The starting design was a 120-residue nanobody modelled against the ferrous-iron efflux pump FieF from Sporotomaculum syntrophicum.

Target sequence: MVALLIVKEAGDLCRNAFDYLLDSKLTDTEEAKIIAVIEKHGDKFKGFHKLKTRKSGNMRHIDFHITVDPYTTALELHEITGCLKKAMWEEFQNTRVNIHVDPVGEEDQ

Starting nanobody: QVQLQESGGGLVQPGGSLRLSCTASESNVNLLIVGWYRQISGKERELVARIIWKYGTTDYSDSVKGRFTITRDNTKNTVYLQMNSLKRGDTAVYYCNAHILIDDEVTQIWGQGTQVTVSS

The predicted pose of the binder on its target:
Amino acid sequence: MVALLIVKEAGDLCRNAFDYLLDSKLTDTEEAKIIAVIEKHGDKFKGFHKLKTRKSGNMRHIDFHITVDPYTTALELHEITGCLKKAMWEEFQNTRVNIHVDPVGEEDQ
Amino acid sequence: QVQLQESGGGLVQPGGSLRLSCTASESNVNLLIVGWYRQISGKERELVARIIWKYGTTDYSDSVKGRFTITRDNTKNTVYLQMNSLKRGDTAVYYCNAHILIDDEVTQIWGQGTQVTVSS
Repeated sequence: MVALLIVKEAGDLCRNAFDYLLDSKLTDTEEAKIIAVIEKHGDKFKGFHKLKTRKSGNMRHIDFHITVDPYTTALELHEITGCLKKAMWEEFQNTRVNIHVDPVGEEDQ
Repeated sequence: QVQLQESGGGLVQPGGSLRLSCTASESNVNLLIVGWYRQISGKERELVARIIWKYGTTDYSDSVKGRFTITRDNTKNTVYLQMNSLKRGDTAVYYCNAHILIDDEVTQIWGQGTQVTVSS
């Protein structure tokens, strides 16, 4: 009886550890909502790419790149990225948003 | 009401090819993500391929990478799935799926499904 309980508790602990390590992509509906938010603000930047999403526990991680004019000021970038992050937080609970900024003209297009 | 019209399924021999198409019923629909899912008998519906409409970015399941290609035609609101080097394990009902934006809300739409059968 005790040995079976110990095996059960050890199994539960291992399962919990695997769940923490086995990140999954957000659902297609969740990613579509992300894309809708990004497109709604598309007039503020030149392009969008490299969307990566994952859910780890109850936290959503949203990473993507925006392309901006190379002469965009630091204040403008702060406003653009802040607006995007705020919009994502309004759409999802418990979200970490990382936005990478790439200037146009450093890539052959 | 936006609907998805699928076509292109059928019977093909192993190693053969098929091209599926899926067209949205309205010309002014704001497509966000369009893709193909399949349901192999006795299994859950699984993603095959998808495309982010505005940017053309694609994503494929590991089981079809290098054999299947998803493309879009912006002028026809149509997505295509080119399926090459088909295997018996690809036998399934293939469903078109779209996420569209209506009045600032994301709505998911499914097609009726088209049968693909790979058999000698």

Residues are numbered sequentially along each chain, not by an antibody scheme. The nanobody sat mainly on a helical stretch of the target running from Asp28 to Glu39. In CDR1, Leu32 lay against target Ala32 and Ala36, and Ile33 against target Glu31, Ala32 and Ile35. In CDR3, His99 covered target Asp28, Thr29 and Ala32, and both His99 and Gln108 hydrogen-bonded to that threonine. Binder Leu101 met target Ala36, while binder Val106 met target Ala32 and Lys33.

CDR2 supplied the salt bridges: Arg50 paired with target Asp28 and Glu31, despite the nearby positive charge of target Lys25, and Asp59 paired with that lysine. The same loop's Ile52, Lys54 and Tyr55 rested on target Ile35, Glu39 and Phe48, respectively. Framework Tyr37 hydrogen-bonded to target Asp28.

All structures and effects on binding were inferred from computation, not measured. Each mutant was made from and compared with the template, meaning the best design up to that point.

## Mutant 1: L32F

Binding-wise, the L32F mutant was predicted to be severely impaired. Binder Leu32 had fitted against target Ala32 and Ala36, whereas phenylalanine left the nanobody without a reliable placement. Alanines let a partner approach close to the helix backbone, so there was probably too little room for a rigid aromatic ring. The template was kept.

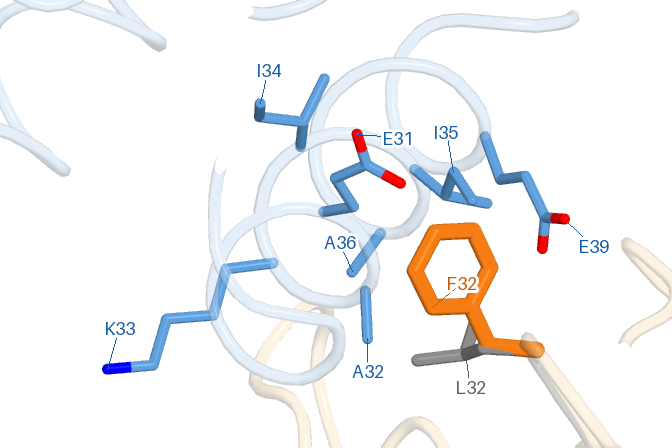
L32F laid onto the template's pose near target Ala32, Ile35 and Ala36, with the old side chain gray, the new one orange and target residues blue. Each close-up shows one of several predicted models, with close polar atoms joined by dashes; the text goes by what most predictions agree on, which may be fewer bonds.

## Mutant 2: I52L and H99G

The binding outlook for I52L with H99G was strongly negative, and no dependable complex was predicted. Glycine removed the side chain that had covered target Asp28, Thr29 and Ala32, while leucine altered the branching of the residue facing target Ile35. Either could have undermined the fit, and neither was retained.

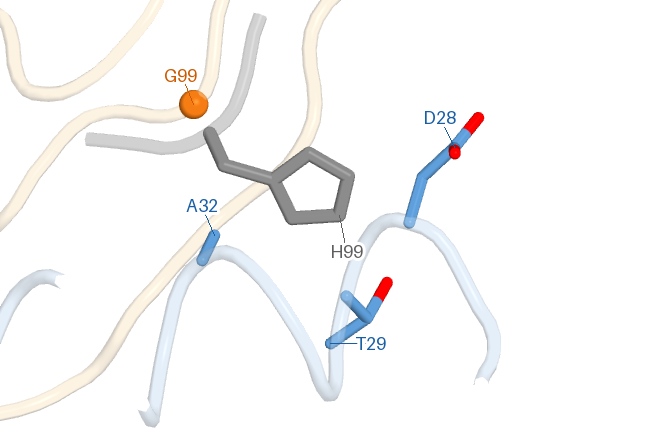
H99G beside target Asp28, Thr29 and Ala32.

## Mutant 3: Y55R and H99Y

The computed outcome of Y55R with H99Y was a large loss of binding, and the pair was dropped. The mutant's position on the target was uncertain. Arginine replaced an aromatic partner of target Phe48 with a flexible cation, and tyrosine brought a longer ring to the site near target Thr29. Both were plausible liabilities, but their effects could not be separated.

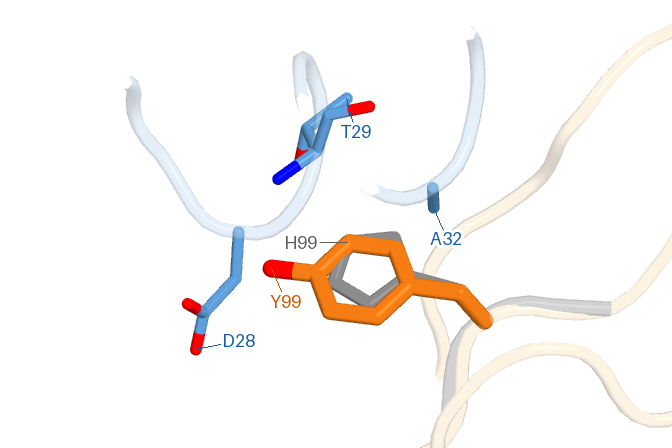
H99Y laid onto the template's pose beside target Asp28, Thr29 and Ala32.

## Mutant 4: L32W

For L32W, the predicted call was sharply reduced binding. Leucine's contacts with target Ala32 and Ala36 again gave way to an unresolved complex. Two aromatic residues had now each been damaging alone, strengthening the inference that space was limited here. Binder Leu32 stayed.

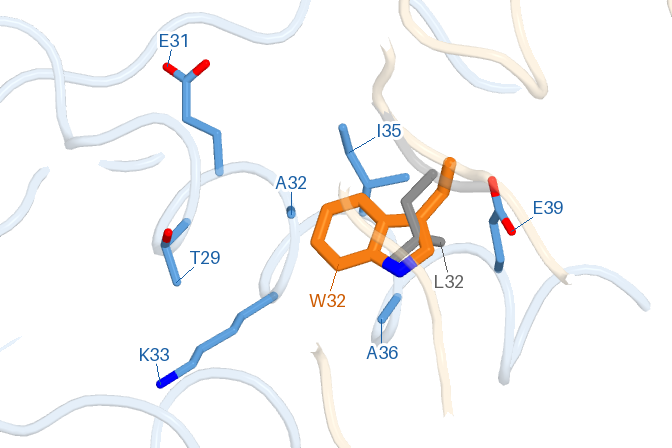
L32W superimposed on the template's pose near target Ala32, Ile35 and Ala36.

## Mutant 5: Q108H

Checked in silico, Q108H looked like a downgrade and was not kept. Glutamine had hydrogen-bonded to target Thr29, whereas histidine made no stable contact, perhaps because its ring could not match the reach of the flexible amide. Elsewhere, binder Ile33 gained contact with target Asp28, and binder Tyr55 hydrogen-bonded to the backbone of target Phe48. However, binder Leu32 and Lys54 parted from target Ala36 and Glu39, respectively.

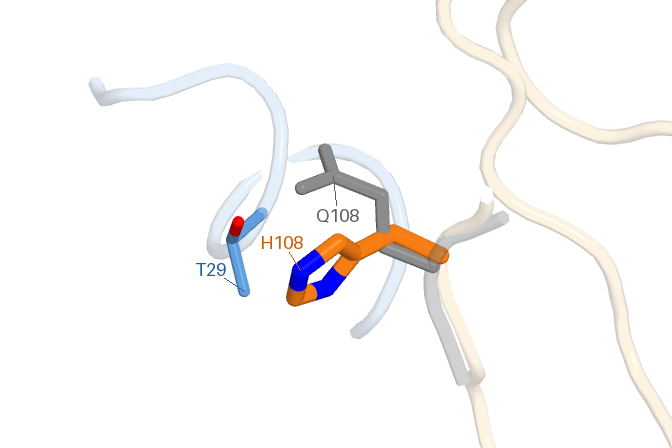
Q108H beside target Thr29.

## Mutant 6: D59E and H99K

In the presence of D59E and H99K, modelled binding appeared diminished. Binder Glu59 preserved the salt bridge to target Lys25. Binder Lys99 still lay across target Asp28, Thr29 and Ala32, but lost the hydrogen bond to the threonine and formed no salt bridge with the aspartate. Partly burying an unpaired charge may have been costly, although the lysine was not tested alone. The template stood.

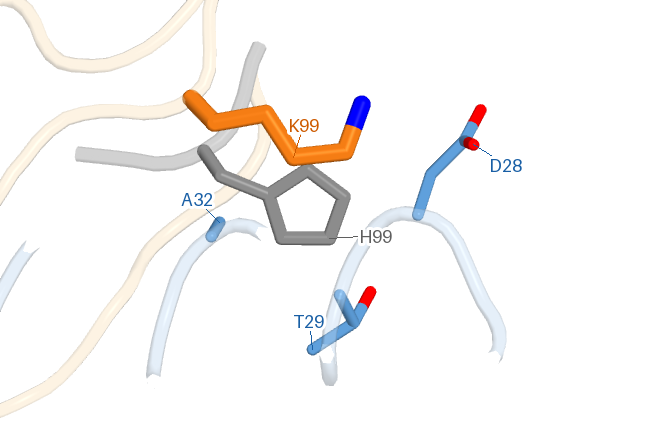
H99K against target Asp28, Thr29 and Ala32.

## Mutant 7: N30H and H99N

Binding-wise, the mutant carrying N30H and H99N was predicted to be improved. Binder Asn30 had only grazed target Glu39, whereas His30 hydrogen-bonded to it. The smaller Asn99 gave up packing against target Asp28 and Thr29 but kept the hydrogen bond to Thr29 and the contact with Ala32. Histidine's longer reach toward the carboxylate offered a plausible explanation, though the gain belonged to the pair. Both changes entered the template.

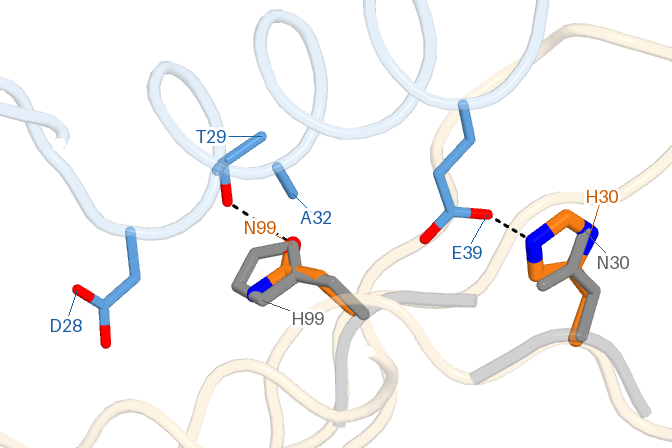
H99N and N30H with target Asp28, Thr29, Ala32 and Glu39.

## Mutant 8: Q108F

The predicted binding outlook for Q108F was strongly negative. Phenylalanine touched target Thr29 but could not replace glutamine's hydrogen bond, and binder Leu101 lost contact with target Ala36. Together with Q108H, this suggested that the threonine hydroxyl was best served by a well-placed polar partner at this position. Binder Gln108 was retained.

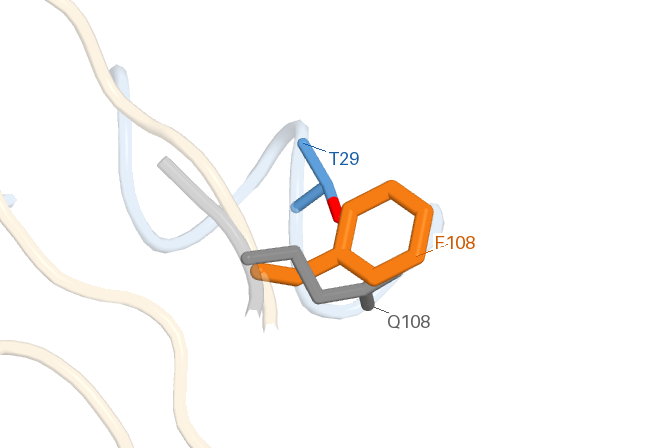
Q108F beside target Thr29.

## Mutant 9: D104K

The computed outcome of D104K was no real change in binding. Neither aspartate nor lysine at this CDR3 position engaged the target consistently, which probably explained why reversing the charge mattered so little. Binder Leu101 again lost target Ala36, suggesting that this contact was not essential. The change was not carried forward.

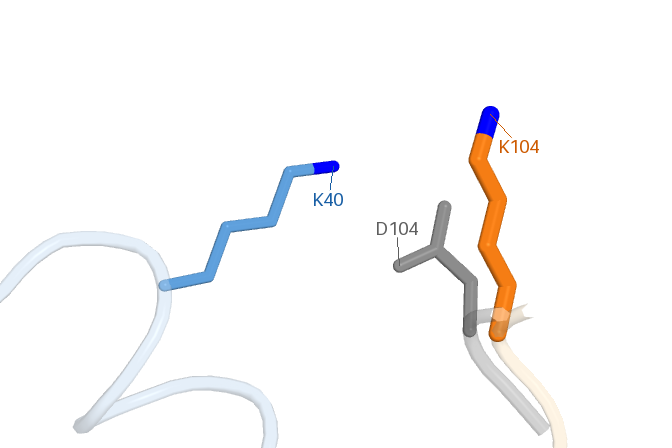
D104K shown with target Lys40.

## Mutant 10: R50K and Y55D

For R50K with Y55D, the predicted call was essentially unchanged binding. Binder Lys50 kept both salt bridges to target Asp28 and Glu31, consistent with positive charge being the main requirement there. Binder Asp55 touched target His49 instead of Phe48, while binder Lys54 moved from target Glu39 to Phe48, possibly compensating for the missing ring. The template remained as it was.

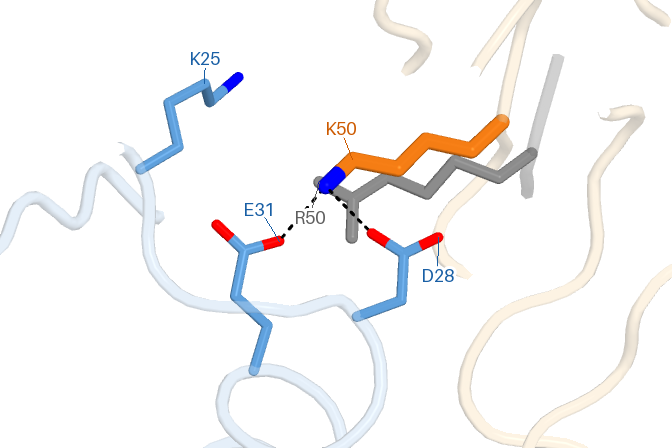
R50K among target Lys25, Asp28 and Glu31.

## Mutant 11: D59E and N99L

Checked in silico, D59E with N99L looked like an upgrade, and this mutant became the template. Binder Glu59 maintained the salt bridge to target Lys25. Binder Leu99 gave up the hydrogen bond to target Thr29 but lay against Asp28 as well as Ala32. Binder Val106 gained contact with target Thr29, while binder Arg50 lost its bridge to target Asp28.

D59E had also accompanied lysine at position 99, on an earlier template and with the opposite result. The contrast suggested, without proving, that compact nonpolar packing suited this site and that its hydrogen bond was dispensable.

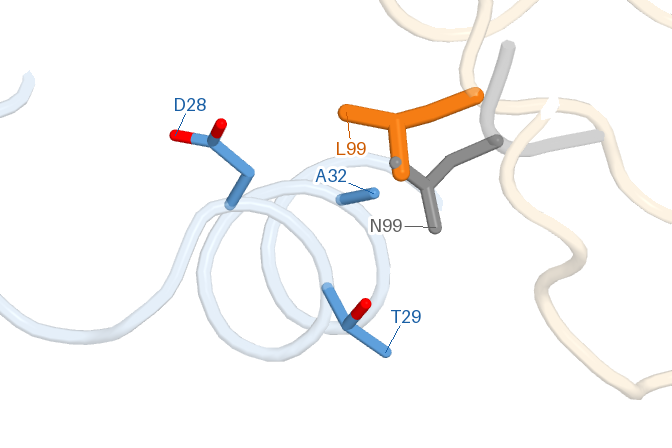
N99L against target Asp28, Thr29 and Ala32.

## Mutant 12: Y55D and L99Y

In the presence of Y55D and L99Y, predicted binding appeared greatly diminished, and the nanobody adopted a different pose. Binder residue 55 left target Ile38 and Phe48 and merely brushed Thr29. Binder residue 99 left target Asp28 and Ala32 for Ile35, Glu39 and Phe48, hydrogen-bonding to the glutamate. Since Y55D had been tolerated alongside R50K, the bulky tyrosine was the likelier cause, though the combination may have mattered. Both were discarded.

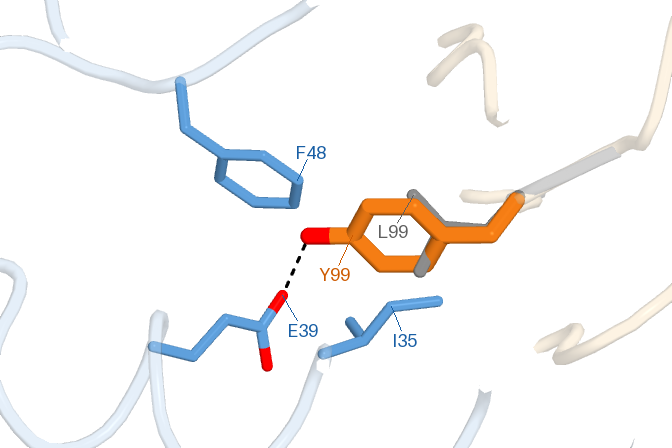
L99Y near target Ile35, Glu39 and Phe48, with the old binder laid onto the new pose.

## Mutant 13: L32I and L99Y

Binding-wise, the mutant combining L32I and L99Y was predicted to be impaired. Binder Ile32 contacted target Ile35 in place of Ala32 and Ala36. Binder Tyr99 covered target Asp28, Thr29 and Ala32 and hydrogen-bonded to the threonine's side chain and backbone. Yet binder Tyr55, Leu101 and Val106 lost target Ile38, Ala36 and Thr29, respectively. The new bonds apparently did not make up for a poorer fit along the helix, and the template was kept.

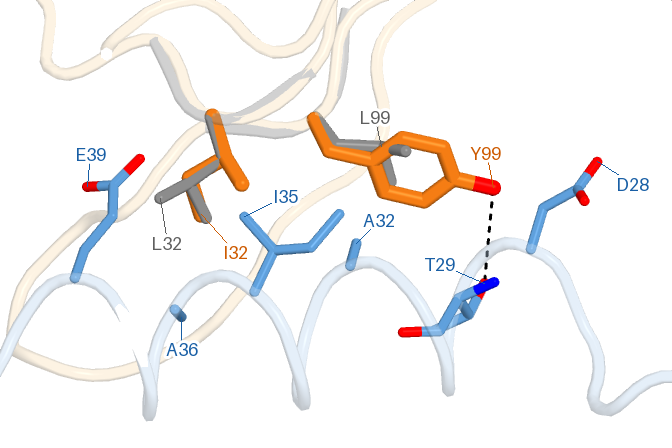
L99Y and L32I near target Asp28, Thr29, Ala32, Ile35 and Ala36, with the old binder laid onto the new pose.

## Mutant 14: T57G

The computed binding outlook for T57G was positive, and the change joined the template. Binder Thr57 had only skimmed target Phe48 and His49, and glycine made no lasting contact. Its neighbours gained instead: binder Arg50 recovered the bridge to target Asp28, and binder Ile52 and Lys54 reached target Leu51 and Phe48, respectively. Binder Tyr55 lost target Ile38, and binder Val106 lost target Thr29. Removing a branched side chain and freeing the backbone may have let CDR2 settle more closely against the target.

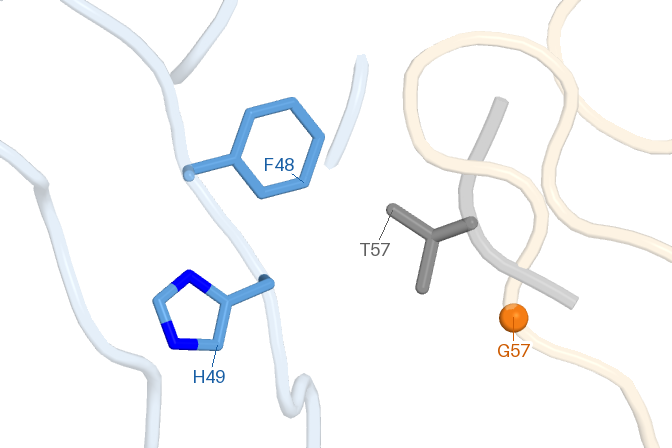
T57G beside target Phe48 and His49.

## Mutant 15: R50H and V106L

The predicted outcome of R50H with V106L was a large loss of binding, with no trustworthy pose. Histidine, shorter than arginine and mostly neutral, was unlikely to sustain the salt bridges to target Asp28 and Glu31. Leucine also added bulk where valine had met target Ala32 and Lys33. Either could have contributed, and neither was adopted.

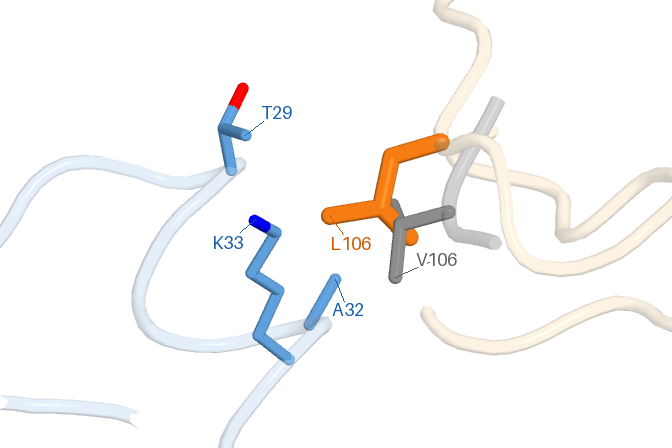
V106L near target Thr29, Ala32 and Lys33.

## Mutant 16: R50Y and I52L

For R50Y with I52L, the predicted call was greatly reduced binding, and the nanobody could not be placed with confidence. Tyrosine removed the positive charge facing target Asp28 and Glu31, while leucine reshaped the side chain that had met target Ile35 and Leu51. I52L had now appeared in two severe losses, but never alone, so its share remained unknown. The template was unchanged.

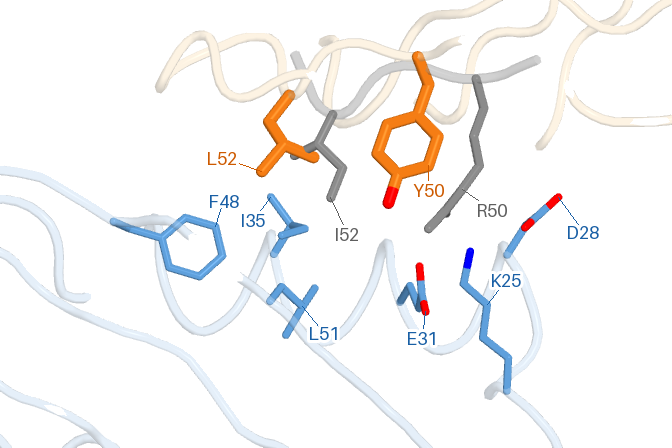
R50Y and I52L with target Lys25, Asp28, Glu31, Ile35, Phe48 and Leu51.

## The final design and the target's preferences

The best design was mutant 14, which differed from the start by N30H, T57G, D59E and H99L. It had a confidently modelled interface and was predicted to bind far better than the starting nanobody.

Final sequence: QVQLQESGGGLVQPGGSLRLSCTASESNVHLLIVGWYRQISGKERELVARIIWKYGGTEYSDSVKGRFTITRDNTKNTVYLQMNSLKRGDTAVYYCNALILIDDEVTQIWGQGTQVTVSS

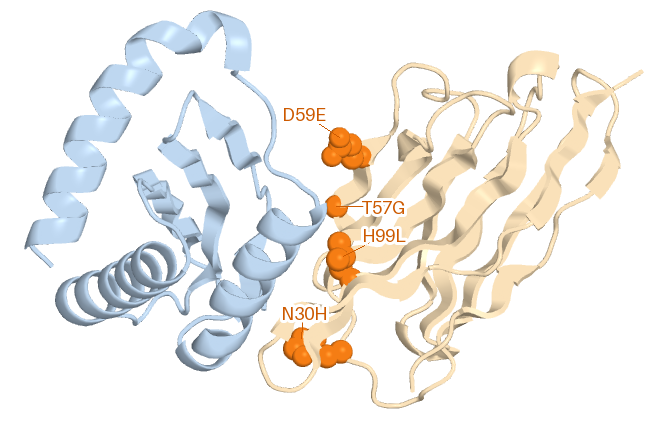
The whole final complex, with the target pale blue, the binder pale orange and the side chains that differ from the start as orange spheres.

The predictions favored compact aliphatic side chains over the target's Ala32, Ile35 and Ala36, supplied by binder Leu32, Ile33, Ile52, Leu99, Leu101 and Val106. Around this patch they favored complementary polar groups on the binder: a long cation at position 50 for target Asp28 and Glu31, an acid at 59 for target Lys25, and hydrogen bonds from His30 to target Glu39 and from the unvaried Tyr37 to target Asp28. Glycine was preferred to threonine at binder position 57. With it, binder Tyr55 lay against target Phe48 and His49 and hydrogen-bonded to the backbone of target Leu51.

The clearest things to avoid in the binder were large aromatics at position 32 and histidine or phenylalanine in place of Gln108, even though that glutamine's hydrogen bond was not among the final contacts. On the weaker evidence of paired changes, the predictions also disfavored losing the positive charge at 50, leucine at 52, and glycine, lysine or tyrosine at 99.